# Substitutions in a minibinder against a Streptomyces DUF4232 protein

The target is a DUF4232 domain-containing protein from Streptomyces.

Target sequence: MQITAERQDGPPYTHLTLSAKNTSGAGCEMKEYPHIHFLDNARGIVPPVAKSKPQAPVILEPGQSAYVAVRMSEGGRKESTETVKEFTVTLKANGGGMAVVKSPAPEGLSVNPQKWATGYWTTELRNGADDF

Starting binder: GNYRKEMIKEKDGIKITIVLRYDADKDEIVAIGTDENGKEYESIQPVYEERDEDIYELFETVAEHAFEYFRHKIKKNQ

Every structure and effect on binding described here comes from computation, not experiment.

## E42I+E50Q

I'd call E42I+E50Q a predicted loss against the starting binder. Binder E42 only grazes target A42, while loop residue E50 rests against target A50. Both lose their charge, and the candidate cannot be placed reliably, so the starting design remains the current lead.

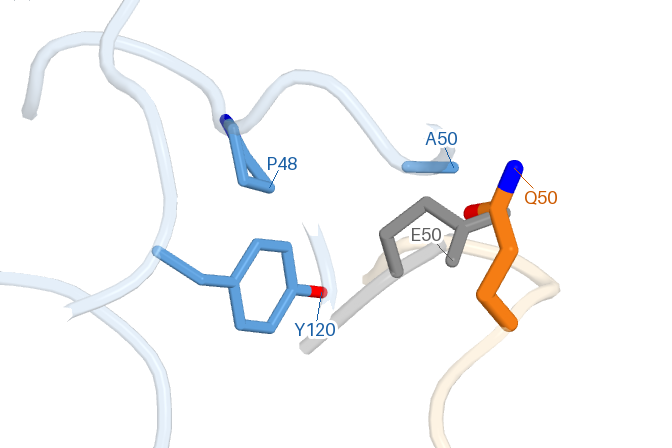
E50Q near target P48, A50 and Y120, with the old side chain gray, the new one orange and target residues blue. Dashes in these pictures mark polar contacts in a single prediction; the text goes by what most predictions agree on, which may be fewer bonds.

## Y48L+T61N+H65I

Y48L+T61N+H65I is expected to weaken the complex and is dropped. Binder Y48 lies against target P47 and P48, and binder T61 against target H35. On the binder's helix, H65 nestles among target H35, H37, I45 and M98 and hydrogen-bonds to T88 and T90, which an isoleucine side chain cannot do.

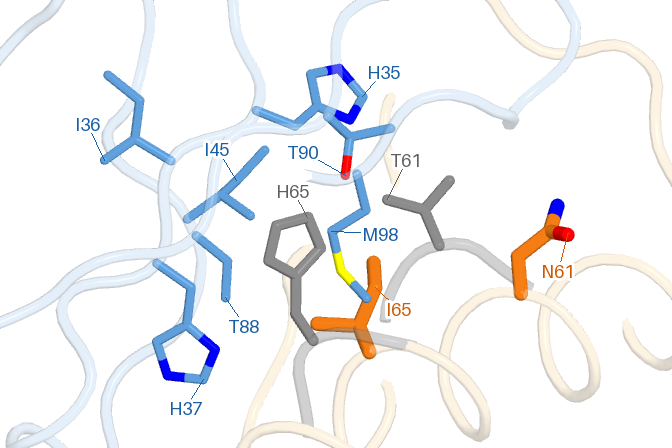
H65I and T61N among target H35, H37, T88 and T90.

## E68F+K76H

Here's the deal with E68F+K76H: modelled binding is far worse, so the current lead stays. Helix residue E68 leans on target T88 and M98, and binder K76 forms a salt bridge with target D40. A bulky ring may fit poorly, and a mostly neutral histidine would probably lose the charge pair.

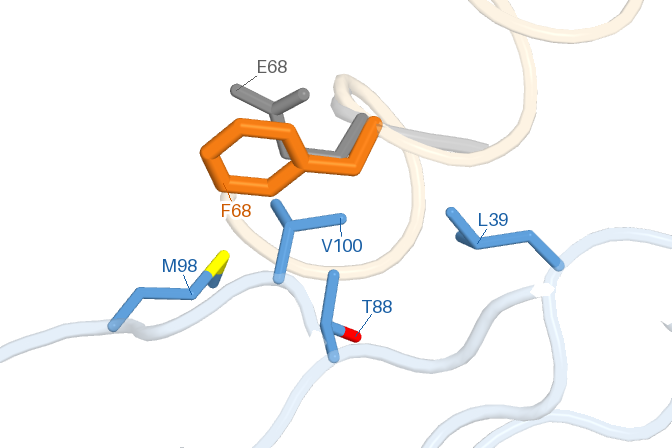
E68F overlaid on the earlier pose, beside target L39, T88, M98 and V100.

## Y48I+E68Q+Y69K

With Y48I+E68Q+Y69K, the binder is expected to bind far less tightly. This discarded candidate neutralizes E68 and removes two rings: Y48 from the target's P47 and P48, and Y69 from the target's H37, L39, N41 and A42. Losing those broad surfaces plausibly contributes.

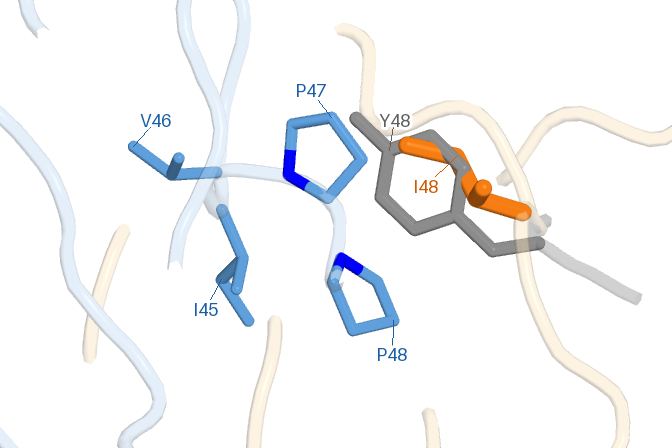
Y48I overlaid on the earlier pose, along target I45 to P48.

## E42D+E53A+H65P

The E42D+E53A+H65P candidate is predicted to associate less readily than the current lead. Besides shortening peripheral E42, it removes binder E53's salt bridge to target K92 and replaces the well-embedded H65 with proline, which tends to disrupt helices.

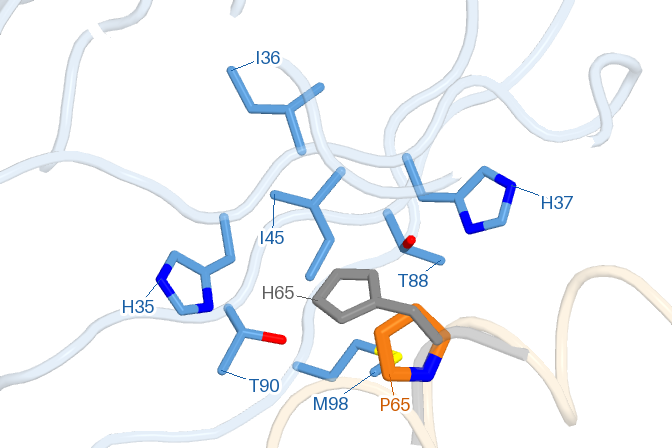
H65P overlaid on the earlier pose, among target H35, H37, T88 and T90.

## E64I+Y69I

I'd call E64I+Y69I a heavy predicted loss, and it is set aside. Binder E64 only brushes target M98, whereas Y69 covers the target patch around L39. I suspect the missing ring, but the two substitutions cannot be separated here.

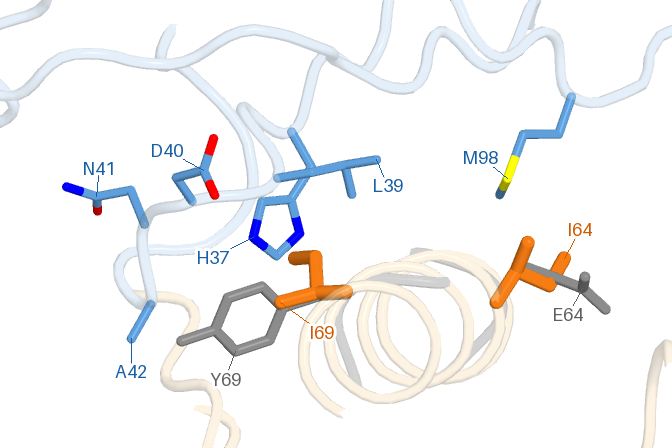
Y69I and E64I overlaid on the earlier pose, near target H37, L39 and M98.

## D52A+E64S

D52A+E64S is expected to weaken the complex and is not kept. Binder D52 sits near the like-charged target E32, so removing it might seem helpful, and binder E64 makes little contact. The contacts don't explain this result.

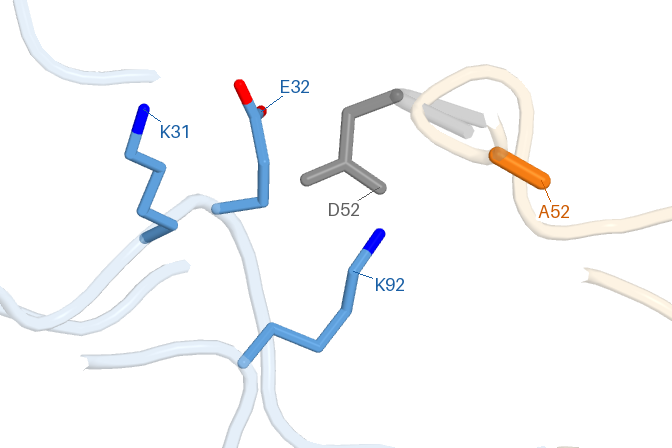
D52A overlaid on the earlier pose, beside target K31, E32 and K92.

## E64R

As for E64R, modelled binding is far better. Where glutamate merely skims target M98, arginine reaches from the helix to hydrogen-bond with the backbone of target G95 and G96. Its length and hydrogen-bond donors probably suit the exposed carbonyls of this glycine-rich loop. Binder E60 and T61 also gain packing against target N94 and A93, respectively. This candidate becomes the current lead.

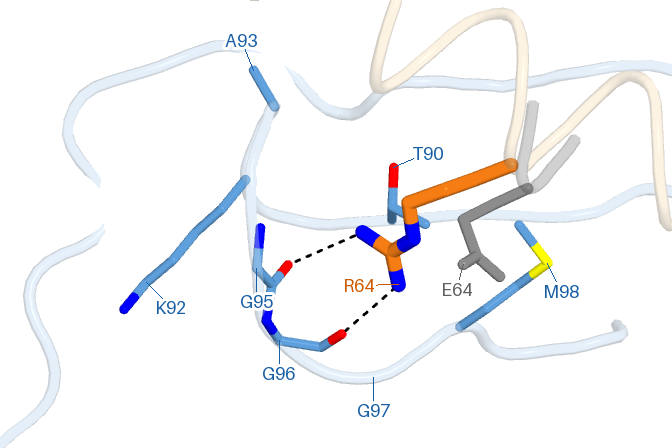
E64R beside target T90, K92, G95, G96 and M98.

## I44V+E68D+Y69I

With I44V+E68D+Y69I, binding is expected to be far weaker than in the current lead. Binder I44 pairs with target A42 through its backbone, which valine could also do. The shortened E68 and the lost Y69 ring are therefore likelier culprits.

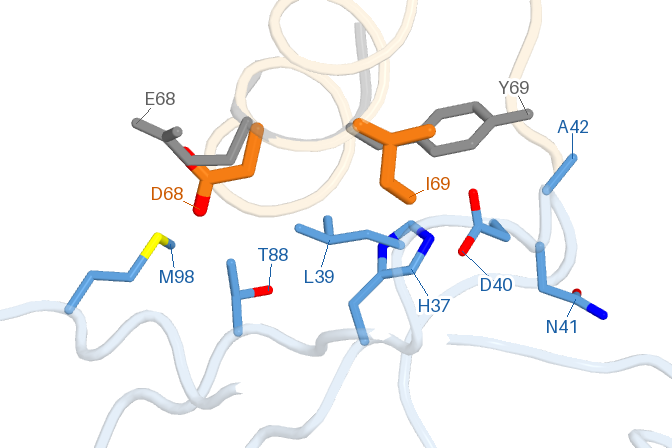
Y69I and E68D overlaid on the earlier pose, near target H37, L39, T88 and M98.

## S43L+H72R

The S43L+H72R candidate is predicted to associate far less readily and is dropped. In the current lead, strand residue S43 hydrogen-bonds to the backbone of target A42, and helix residue H72 to target D40 and E86. The candidate docks differently, with leucine against target G27, C28 and I59 and arginine scarcely reaching I59.

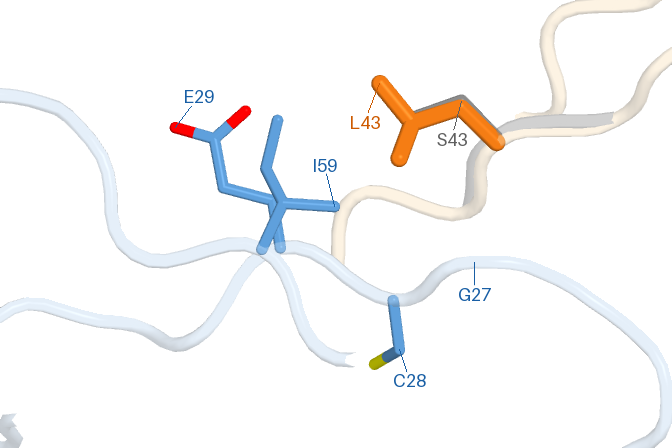
S43L near target G27, C28 and I59, with the old binder laid onto the new pose.

## E28A+Y48L+E50D

I'd call E28A+Y48L+E50D a large predicted loss, leaving the current lead in place. Binder E28 hardly meets target R43, while Y48 and E50 hold a binder loop against target P47 and A50. Shrinking both may loosen that loop.

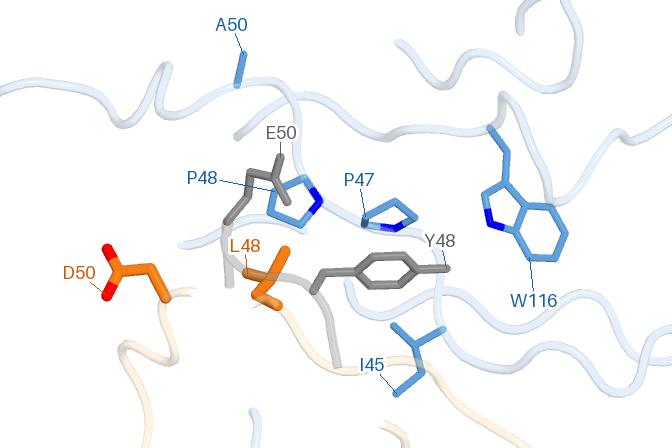
Y48L and E50D overlaid on the earlier pose, near target P47, P48, A50 and W116.

## S43G+Q45G+E60A

S43G+Q45G+E60A is expected to weaken the complex greatly and goes no further. Binder S43 and Q45 hydrogen-bond to the target backbone at A42 and I45, and binder E60 touches target N94. Two glycines strip away side chains and may also destabilize the binder's strand.

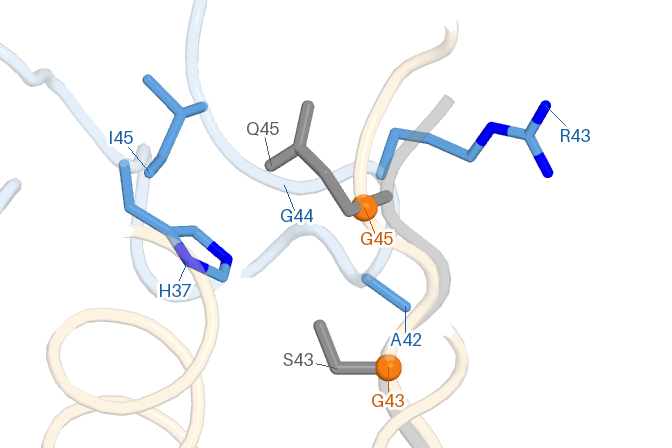
Q45G and S43G overlaid on the earlier pose, along target A42 to I45.

## S43L

Here's how S43L fares alone: modelled binding is worse, and the current lead stays. Serine's hydrogen bond to target A42 goes, and the pose shifts, again putting leucine against target G27, C28 and I59. Binder E53 and T61 lose their hydrogen bonds to target H35, and binder E60 leaves target N94.

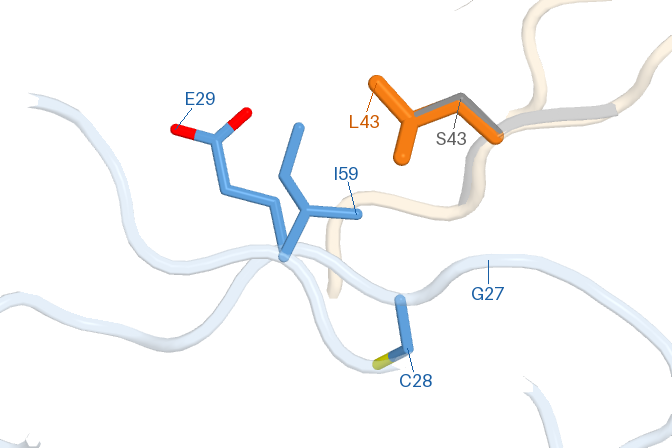
S43L beside target G27, C28, E29 and I59, with the old binder laid onto the new pose.

## E53D+Y69S

With E53D+Y69S, the binder is expected to hold far less tightly than the current lead. There, binder E53 hydrogen-bonds to target Y33 and H35. Aspartate may fall short of them, and serine cannot cover the target patch around L39 as tyrosine does.

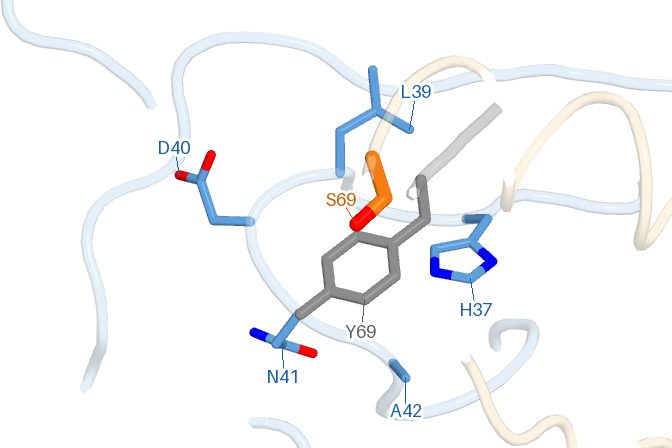
Y69S beside target H37, L39, N41 and A42.

## E50D

The E50D candidate is predicted to associate far less readily and is discarded. Aspartate keeps the charge but is one methylene shorter, suggesting that reach or loop geometry matters. Binder E50's modest packing against target A50 doesn't explain so large an effect.

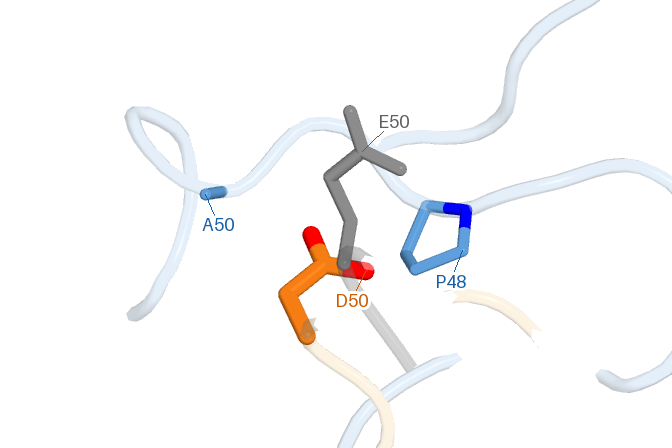
E50D beside target P48 and A50.

## R51M+T61I+H72R

I'd call R51M+T61I+H72R a big predicted win. Binder R51 only skirts target Y33 and P48, whereas methionine settles against the nonpolar target residues I45, P47 and P48. Binder I61 gives up threonine's hydrogen bond but still lies against target H35 and I45. Binder R72 replaces histidine's hydrogen bonds to target D40 and E86 with salt bridges.

Better hydrophobic burial and charge pairing may both contribute, though no substitution is isolated. All three join the current lead.

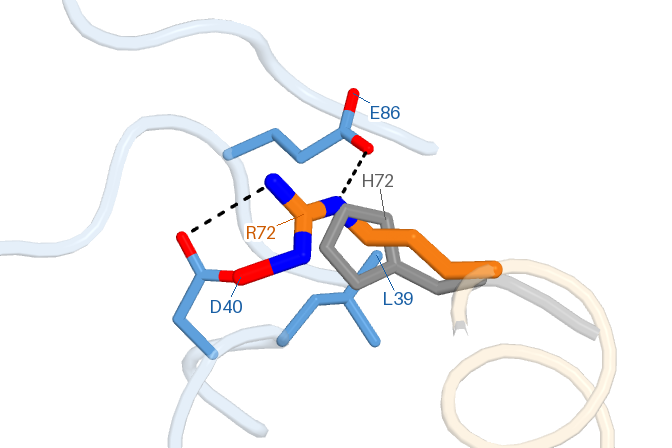
H72R beside target L39, D40 and E86.

## E42R+Y48D+H65Y

E42R+Y48D+H65Y is expected to weaken the complex sharply and is dropped. It reverses a peripheral charge and takes binder Y48's ring off target P47. Tyrosine may also be too large for binder H65's niche by target T88 and T90, though there is no reliable pose to check.

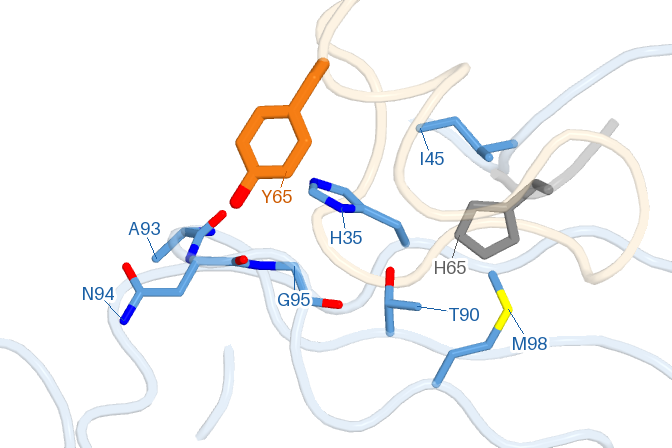
H65Y overlaid on the earlier pose, among target H35, I45, T90 and M98.

## S43L+R72Y

As for S43L+R72Y, modelled binding is better, and this becomes the current lead. Leucine now lies against target H37 and G44, while tyrosine gives up arginine's salt bridges and rests on target L39 and D40. Since S43L alone is unfavorable in an earlier design, its effect may depend on the surrounding substitutions, or tyrosine may outweigh its cost.

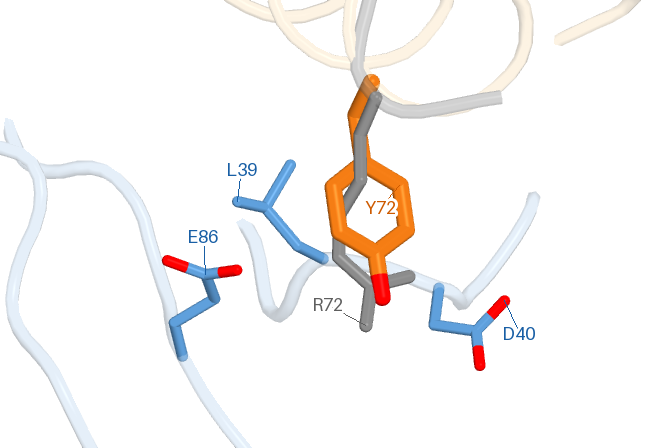
R72Y beside target L39, D40 and E86.

## Y48I+I61D+R64D

With Y48I+I61D+R64D, binding is expected to be far weaker, and nothing is kept. Isoleucine cannot reproduce binder Y48's hydrogen bond to target W116. One aspartate would put charge beside target I45 and A93, and the other cannot donate arginine's hydrogen bonds to the backbone of target K92, G95 and G96.

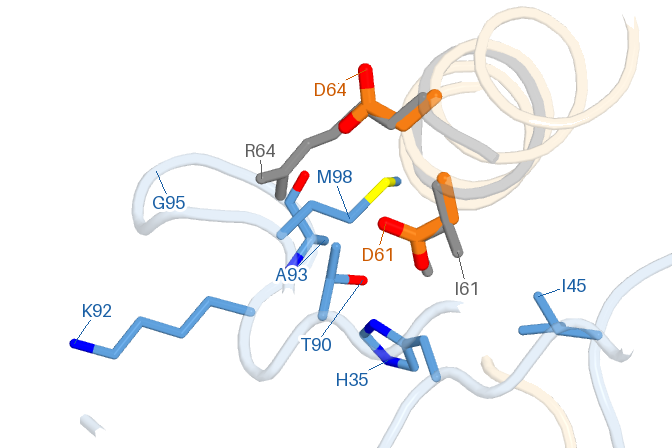
R64D and I61D overlaid on the earlier pose, near target H35, I45, K92 and G95.

## What the predictions favor

The best design carries S43L+R51M+T61I+E64R+H72Y. Its interface is modelled with confidence, and it is predicted to bind far better than the start.

Final binder: GNYRKEMIKEKDGIKITIVLRYDADKDEIVAIGTDENGKEYELIQPVYEEMDEDIYELFEIVARHAFEYFRYKIKKNQ

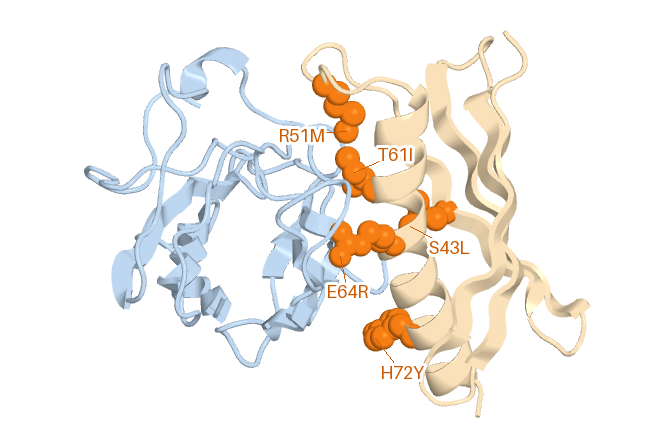
The final complex, with the target pale blue, the binder pale orange and side chains that differ from the start as orange spheres.

The predictions favor a binder helix laid across the target's strands. At its center, histidine at 65 combines close packing with hydrogen bonds to target T88 and T90, and tyrosine at 69 covers target H37 and L39. Every candidate replacing either fares worse, although always alongside other substitutions. Arginine at 64, bonded to the backbone of the target's glycine-rich loop, is the only gain traced to a single substitution.

Beside the helix, binder I44 and Q45 hydrogen-bond to the target backbone between A42 and I45, and the following loop is best served by tyrosine at 48 and glutamate at 50. Nonpolar side chains at binder positions 43, 51 and 61 and tyrosine at 72 are favored in the combinations tried, contacting the target around H35, H37, L39 and I45.

The predictions argue directly against shortening binder E50, and against S43L without the later substitutions. Less directly, they disfavor glycines in the contacting strand, replacing E68, removing the rings at 48 and 69, and putting aspartates at 61 and 64.